# An antibody Fv against a Vibrionaceae resolvase

The starting design was an antibody Fv that lay across the strands of a Vibrionaceae resolvase and reached the helices on either side. Nothing was measured: all structures and effects on binding were predicted by a model.

Target sequence, possibly a single domain of the protein: MLIKTYLRASTTDQDADRAKNELQAFAHEHNVRIASFYTEQLSGAKLERAELARLIEGSHRGSVLLIEKVDRLSHLPFEQWKELKQKLVEISLYSINR

Starting Fv: VH: QVQLQQSGAELVKPGASVKLSCKASGYTTLFDNIHWVKQRPGQGLEWIGEIFTLNGKTNYNQIFEGKATLTVDKSSTTAYLQLSSLTSEDSAVYYCARGKRYYGFFDYWGQGTSVTVSS VL: DIVMTQSPSSLTVTAGEKVTMTCKSSQSLYDDDLGLPYLTWYQQIPGQPPKLLIYWGSDRYSGVPDRFTGSGSGTDFTLTISSVQAEDLAVYYCQNTLGDTYTFGVGTKLELK

Here is the predicted structure of the unmutated complex.
């Protein structure tokens, strides 16, 4: 089981650090190991998600995408959303906060 | 591929209890949910509940509360459905199915276990 | 609980015909976070367990023939079989998984003449 995380940092590193700490605490609580952290640096005008694309490309059947909140995947460009949707059938998405 | 292997058919008397098993194999994860579905002869599908493999957390259809108990053995990837105080209304095929939280669909199904409650 | 209403209860058609069946939910099945409808279609061939056919309202599961199309939005969903084949003889169930109880419709039985 290969666990990957996706973090979104829009304007401050404090939000990404808090999310990373929550994900690490969840992994510790459940005795699982996070293999990699993908951190997206987003400006307000930039919609493309290069780190999410790298995560998707490197993911296989049995991979786990562990995120803080599902809304971290919202507002994707249509083609990137379509690629994620197709990949979700192969992998497991889990959000620690609802 | 994912496979769900269910335990064999049960012939039981009214008032007894029965415990059905569902062993998952293949590309499964601790983040999978196991769902249980009841189907009476010639009838439709009825969702019993789900159990989250990671922590054993359950969610039941209200009409099965008190009737059904879901458990999971995390180390063997085996889910269990216990049915208590059996009546003829419990005579059915019971399916387990694999889902993933937030996906909202069951992509792999077991072969079903027939339970017959007969006096 | 979200009530799932399927119609018609049964259909008898000739092979090669186009078939349309409907599923209506008592509430919208869209999830706000992912923008996905939590409506699934299953096929159950007599004597077999159900099989996943269509998920998220319109997405075809792997191995499902192109003749199966899911459509609709909100509360009104449709399953269409563009040219019915003999192996499509089954009961078709829709399911909601947005609500607290993952309710199924009562099914639509497809029969061939």
């Amino acid at each position: 089981m290969l666990i990957k995380t996706y973090l979104r940092a829009s304007t401050t590193d404090q939000d990404a650090d808090r999310a990373k700490n929550e994900l690490q605490a969840f992994a510790h609580e459940h005795n699982v190991r996070i293999a990699s952290f993908y951190t997206e640096q987003l400006s307000g005008a930039k919609l493309e998600r290069a780190e999410l694309a790298r995560l998707i490309e490197g993911s296989h059947r049995g991979s786990v995408l562990l995120i803080e909140k599902v809304d971290r995947l919202s507002h994707l460009p249509f083609e990137q959303w379509k690629e994620l949707k197709q990949k979700l059938v192969e992998i497991s998405l889990y959000s620690i906060n609802r | 591929q994912v496979q769900l292997q269910q335990s064999g058919a049960e012939l039981v008397k009214p008032g007894a209890s029965v415990k059905l098993s569902c062993k998952a194999s293949g590309y499964t994860t601790l983040f999978d949910n196991i769902h249980w579905v009841k189907q009476r002869p010639g009838q439709g599908l009825e969702w019993i509940g789900e159990i989250f493999t990671l922590n054993g957390k359950t969610n039941y259809n209200q009409i099965f509360e008190g009737k059904a108990t879901l458990t999971v053995d995390k180390s063997s990837t085996t889910a269990y459905l216990q049915l208590s105080s059996l009546t003829s209304e419990d005579s059915a095929v019971y399916y387990c199915a694999r889902g993933k939280r937030y996906y909202g669909f069951f992509d792999y199904w077991g072969q079903g276990t027939s339970v017959t409650v007969s006096s | 609980d979200i009530v799932m209403t399927q119609s018609p209860s049964s259909l008898t058609v000739t092979a090669g015909e186009k078939v349309t069946m409907t599923c209506k939910s008592s509430q919208s099945l869209y999830d706000d976070d992912l923008g996905l409808p939590y409506l699934t279609w299953y096929q159950q061939i007599p004597g077999q367990p159900p099989k996943l056919l269509i998920y998220w309202g319109s997405d075809r599961y792997s191995g499902v023939p192109d003749r199966f199309t899911g459509s609709g939005s909100g509360t009104d969903f449709t399953l269409t079989i563009s040219s019915v084949q003999a192996e499509d003889l089954a009961v078709y169930y829709c399911q909601n998984t947005l609500g607290d109880t993952y309710t199924f419709g009562v099914g639509t039985k497809l029969e061939l003449k």

Numbering is sequential along each chain and follows no antibody scheme. Heavy-chain Phe31 sat among target Met1, Ile3, Phe26, Val64 and Tyr94, and heavy-chain Leu54 rested on target Phe26 and His30. CDR-H3 hydrogen-bonded to the target backbone between Leu88 and Ser95. The light chain covered target Val70 and the helical surface from Trp81 to Val89. This design was the first reference, the best so far against which a trial was judged.

## The heavy-chain loops around target Tyr94

Trial 1 changed heavy-chain arginine 101 to glutamine, and predicted affinity held about level. Glutamine kept the contact with target Tyr94 and added a hydrogen bond to the backbone of target Ser95. Heavy-chain Phe52 and Tyr102, however, came away from that tyrosine, perhaps offsetting the gain. The reference stayed.

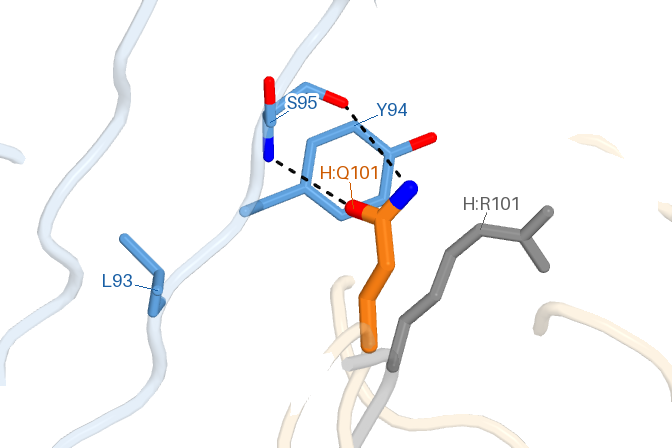
Heavy-chain arginine 101 to glutamine beside target Tyr94 and Ser95, with the old side chain gray, the new one orange and target residues blue. Throughout, dashed lines are the polar contacts of just the one model drawn; the discussion ignores those that don't recur across predictions.

Trial 2, heavy-chain leucine 54 to tryptophan, gave a poorer predicted binder. The indole still lay on target Phe26 and His30 and also reached target Tyr94, but heavy-chain Phe52 lost that tyrosine and heavy-chain Phe31 lost target Ile3. The larger ring may have displaced its neighbours, and leucine was retained.

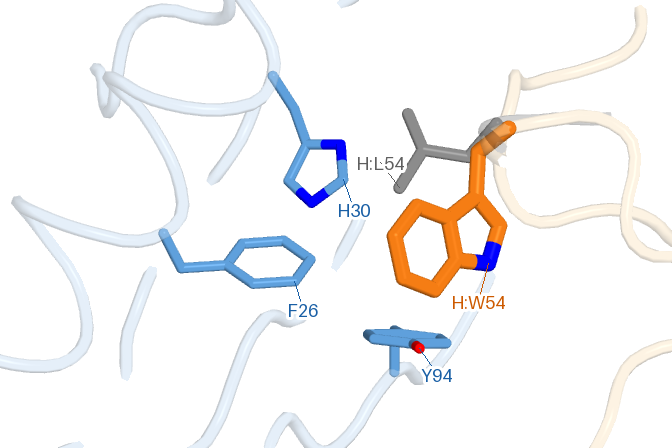
Heavy-chain leucine 54 to tryptophan, with target Phe26, His30 and Tyr94.

In trial 3, mutating heavy-chain tyrosine 102 to tryptophan left computed binding essentially unchanged. The new ring kept target Tyr94 and Ser95 and extended to target Val70 and Arg98, but the backbone hydrogen bond to that serine went. Heavy-chain Arg101 also ended up near target Arg98, where like charges may have cancelled the extra packing. The reference was not replaced.

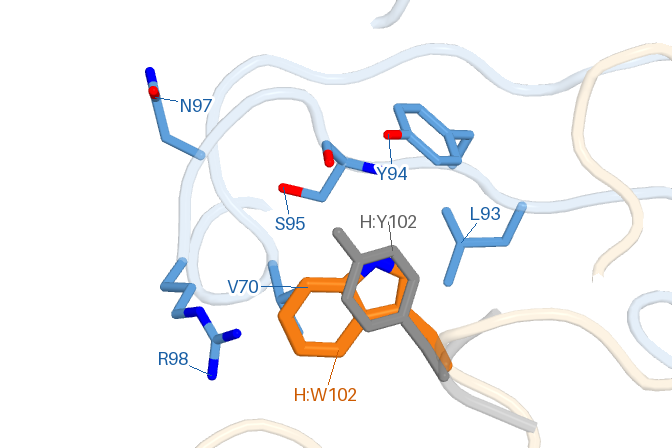
Heavy-chain tyrosine 102 to tryptophan among target Val70, Tyr94, Ser95 and Arg98.

## CDR-L2 and the helix at target Lys85

Trial 4 paired heavy-chain phenylalanine 52 to isoleucine with light-chain tryptophan 56 to arginine, and predicted affinity fell sharply. Isoleucine only grazed target Tyr94, where the phenyl ring had rested. Arginine stayed against target Lys85 and bonded to its backbone, but gave up the tryptophan's contact with target Leu88. Lost nonpolar packing or a positive charge beside a lysine could be responsible; neither mutation was kept.

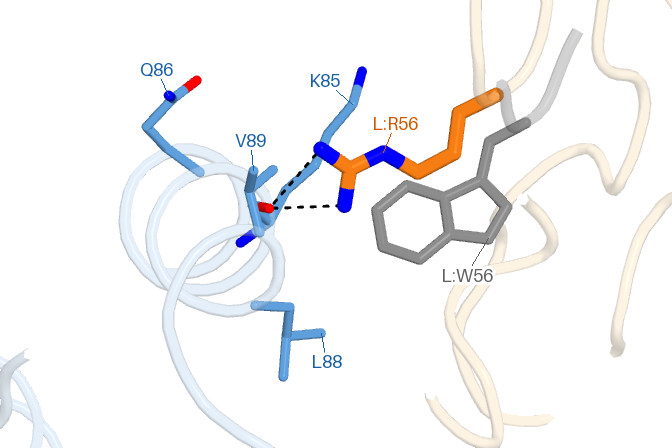
Light-chain tryptophan 56 to arginine beside target Lys85, Leu88 and Val89.

Trial 5 made two light-chain mutations, tryptophan 56 to phenylalanine and tyrosine 61 to lysine, and came out about even in the prediction. Phenylalanine traded target Lys85 and Leu88 for Val89. The old tyrosine had scarcely reached that valine, and lysine found no lasting partner. A smaller aromatic ring thus seemed tolerable against the helix, though the pair was not adopted.

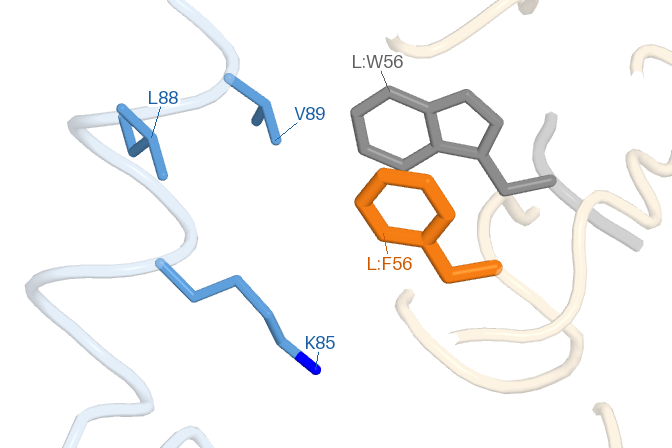
Light-chain tryptophan 56 to phenylalanine, with target Lys85, Leu88 and Val89.

## CDR-H3 and its neighbours along the strands

Computed binding went down in trial 6, which combined heavy-chain phenylalanine 31 to leucine with heavy-chain arginine 101 to aspartate. Leucine held target Val64 and Tyr94 but no longer packed against target Met1, Ile3 or Phe26. Aspartate exchanged target Tyr94 for a salt bridge with target Arg98. The charge pair probably could not repay an underfilled hydrophobic patch, and both mutations were dropped.

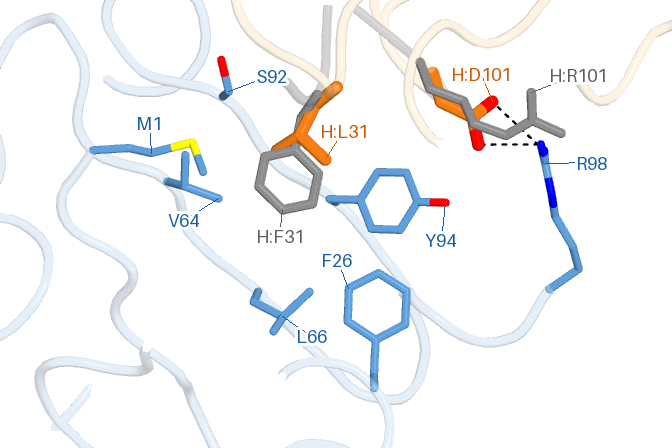
Heavy-chain phenylalanine 31 to leucine and arginine 101 to aspartate, with target Phe26, Val64, Tyr94 and Arg98.

Trial 7 changed heavy-chain tyrosine 102 to glycine and light-chain aspartate 33 to tyrosine; the design came out behind in the prediction and was set aside. Glycine lost the packing and hydrogen bonding at target Tyr94 and Ser95, while the light-chain position switched from target Val70 to Asp71. Removing the ring plausibly left a gap and a looser loop, although that mutation was not isolated.

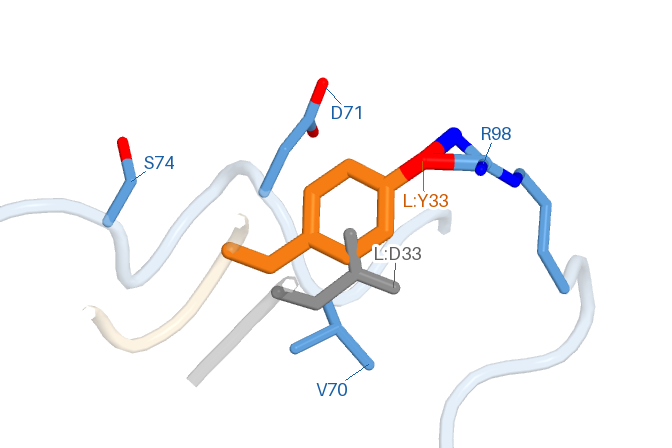
Light-chain aspartate 33 to tyrosine near target Val70, Asp71 and Ser74.

With heavy-chain leucine 54 to glutamate and heavy-chain tyrosine 103 to phenylalanine, trial 8 yielded a poorer predicted binder. Glutamate kept target His30 but left target Phe26. Phenylalanine still lay against target Leu88 and Leu93, without the tyrosine's hydrogen bonds to the target backbone at Leu88, Ile91 and Leu93. Either loss could have mattered, and the reference stood.

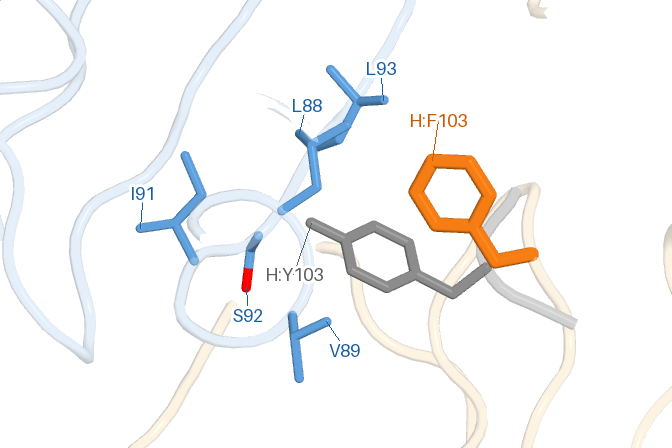
Heavy-chain tyrosine 103 to phenylalanine beside target Leu88, Ile91 and Leu93.

Trial 9 joined heavy-chain arginine 101 to glutamine with heavy-chain tyrosine 102 to tryptophan, and predicted affinity rose. Glutamine kept target Tyr94 and bonded to the backbone of target Ser95, as the replaced tyrosine had done. Tryptophan settled against target Val70 and Leu93 and made its own hydrogen bond to the serine.

Neither mutation had helped alone. A reasonable reading is that glutamine supplied the backbone bond that tryptophan gave up, while removing a positive charge near target Arg98. The double mutant became the reference.

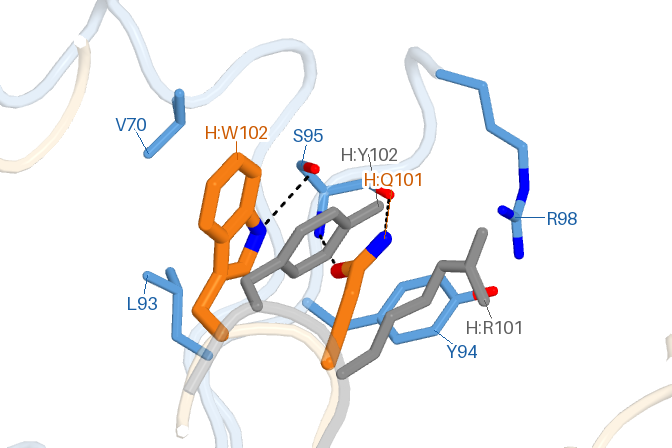
Heavy-chain arginine 101 to glutamine and tyrosine 102 to tryptophan, with target Val70, Leu93, Tyr94 and Ser95.

## The light chain on the helical surface

In trial 10, heavy-chain leucine 30 to phenylalanine and light-chain leucine 36 to glutamine sent computed binding far down, and both were discarded. Phenylalanine kept target Met1 and added Val32, while glutamine kept target Trp81 but lost Lys85. A polar amide may suit that surface poorly, or the ring may have been too bulky, but these modest contact changes do not explain so large a fall.

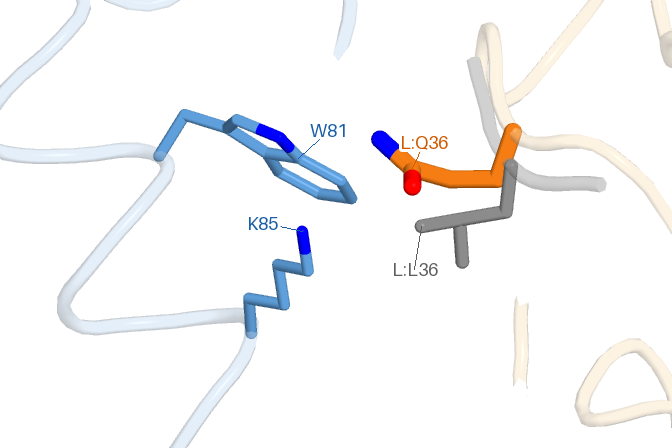
Light-chain leucine 36 to glutamine beside target Trp81 and Lys85.

Trial 11 introduced light-chain aspartate 33 to proline and light-chain leucine 36 to isoleucine, with a neutral predicted effect that left the reference in place. Proline touched target Asp71 instead of Val70. Isoleucine, like glutamine before it, held target Trp81 and lost Lys85, so that lost contact alone was unlikely to account for the previous trial.

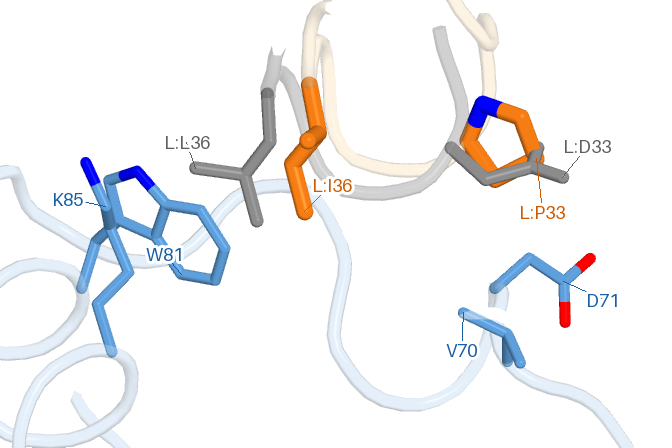
Light-chain aspartate 33 to proline and leucine 36 to isoleucine, with target Val70, Asp71, Trp81 and Lys85.

Trial 12 mutated light-chain aspartate 59 to isoleucine, and the predicted effect was negative. A salt bridge with target Lys85 became simple packing against the same lysine. Since this mutation came alone, it is fairly direct evidence that the charge pair contributed in the model. Aspartate stayed.

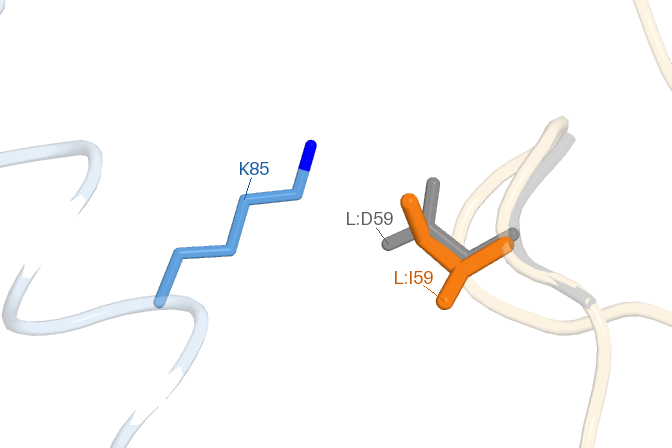
Light-chain aspartate 59 to isoleucine next to target Lys85.

Light-chain leucine 34 to valine and light-chain tyrosine 55 to serine put trial 13 far behind in the prediction. Valine retained target Val70 and gained Trp81, whereas serine, at a framework position, lost the tyrosine's contact with target Val89 and made no stable replacement. Uncovering that hydrophobic side chain seems the likelier cause, though the mutations were not separated. Neither went forward.

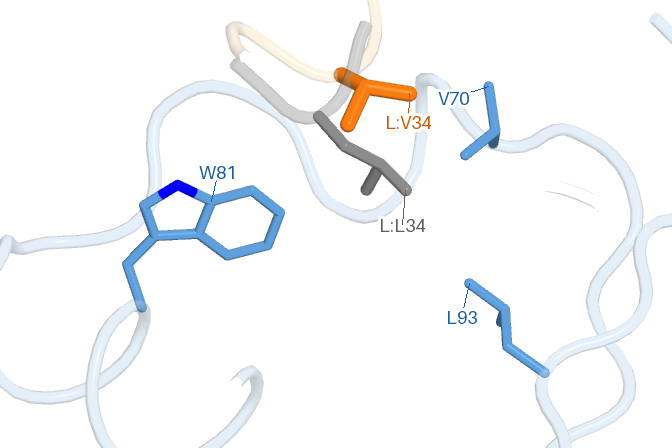
Light-chain leucine 34 to valine among target Val70, Trp81 and Leu93.

## CDR-H2, CDR-H3 and the target backbone

Trial 14 changed heavy-chain phenylalanine 52 to leucine and heavy-chain lysine 100 to arginine, producing a better predicted binder. Leucine preserved the packing against target Tyr94 that isoleucine had nearly lost. Arginine stayed against target Ser92 but replaced the lysine's hydrogen bond there with bonds to the target backbone at Val89 and Ile91. A guanidinium group is well shaped to bridge carbonyls, although the credit cannot be divided. Both mutations entered the reference.

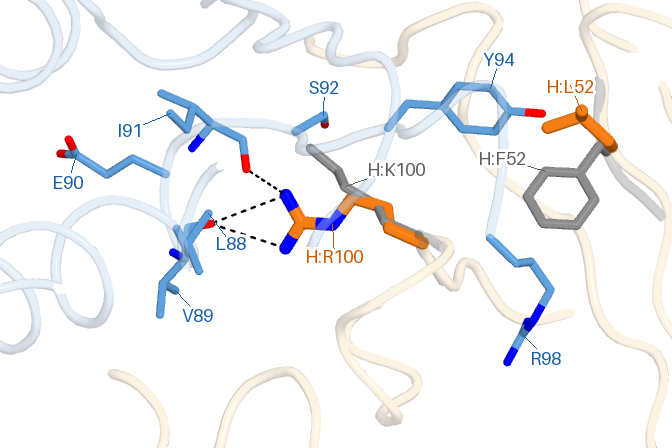
Heavy-chain lysine 100 to arginine and phenylalanine 52 to leucine, with target Val89, Ile91, Ser92 and Tyr94.

When trial 15 changed heavy-chain leucine 54 to aspartate, predicted affinity fell steeply. Packing against target Phe26 and His30 gave way to hydrogen bonds with target His30 and Tyr94, and heavy-chain Tyr27 and Thr29 lost contacts too. The new bonds probably did not repay stripping water from a carboxylate. Taken with the tryptophan and glutamate variants, this suggested a site for a medium-sized nonpolar side chain, and leucine remained.

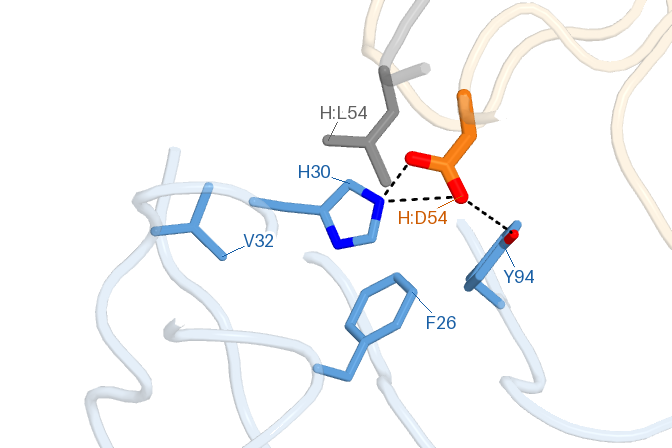
Heavy-chain leucine 54 to aspartate beside target Phe26, His30 and Tyr94.

Trial 16 mutated heavy-chain tyrosine 103 to glutamine, and computed binding went up. The ring's packing against target Leu88, Ser92 and Leu93 disappeared. On the target backbone, glutamine kept the hydrogen bond to Leu88 and replaced those to Ile91 and Leu93 with bonding to Val89, while heavy-chain Arg100 shifted to target Glu90. A flexible amide may fit the end of this helix more comfortably, though the contacts alone do not explain the gain. The mutation was kept.

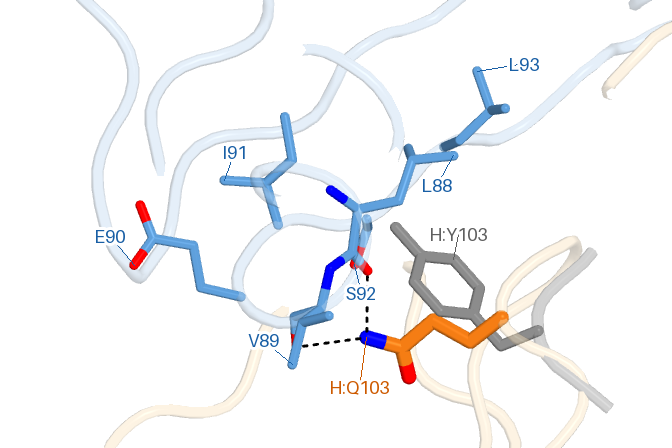
Heavy-chain tyrosine 103 to glutamine, with target Leu88, Val89, Glu90 and Leu93.

## The interface as a whole

The design from trial 16 was the best overall and a far better predicted binder than the start. It carried heavy-chain Leu52, Arg100, Gln101, Trp102 and Gln103 with an unchanged light chain, and its interface was modelled with confidence.

Final Fv: VH: QVQLQQSGAELVKPGASVKLSCKASGYTTLFDNIHWVKQRPGQGLEWIGEILTLNGKTNYNQIFEGKATLTVDKSSTTAYLQLSSLTSEDSAVYYCARGRQWQGFFDYWGQGTSVTVSS VL: DIVMTQSPSSLTVTAGEKVTMTCKSSQSLYDDDLGLPYLTWYQQIPGQPPKLLIYWGSDRYSGVPDRFTGSGSGTDFTLTISSVQAEDLAVYYCQNTLGDTYTFGVGTKLELK

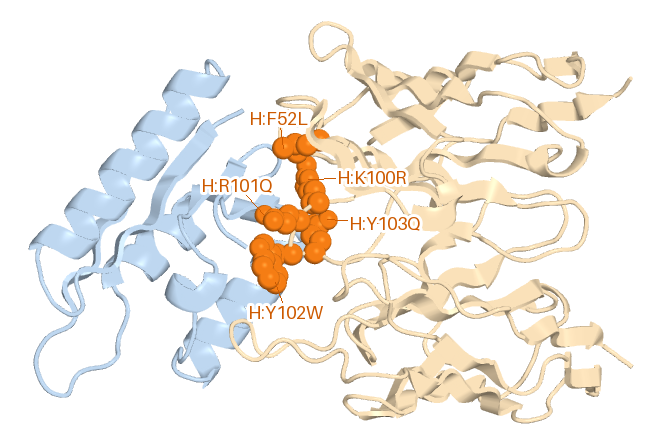
The whole final complex, with the target pale blue, the binder pale orange and side chains that differ from the start as orange spheres.

Over the patch formed by target Phe26, Val64 and Tyr94, the predictions favor fitted nonpolar side chains: phenylalanine at heavy-chain 31 and leucines at heavy-chain 52 and 54. Along the target backbone from Leu88 to Ser95, they favor hydrogen-bonding side chains, namely arginine at heavy-chain 100 and glutamines at heavy-chain 101 and 103. Heavy-chain Gln101 belongs with heavy-chain Trp102, which covers target Val70 and Leu93. On the helical surface, they favor aspartate at light-chain 59 opposite target Lys85 and, on the weaker evidence of paired mutations, aromatic rings at light-chain 55 and 56 and an aliphatic residue at light-chain 36.

The predictions argue against an acid or a bulky ring at heavy-chain 54, and against trading the salt bridge to target Lys85 for packing. Less certainly, they also argue against shrinking heavy-chain 31, heavy-chain 102 or light-chain 55, and against placing a positive charge at light-chain 56.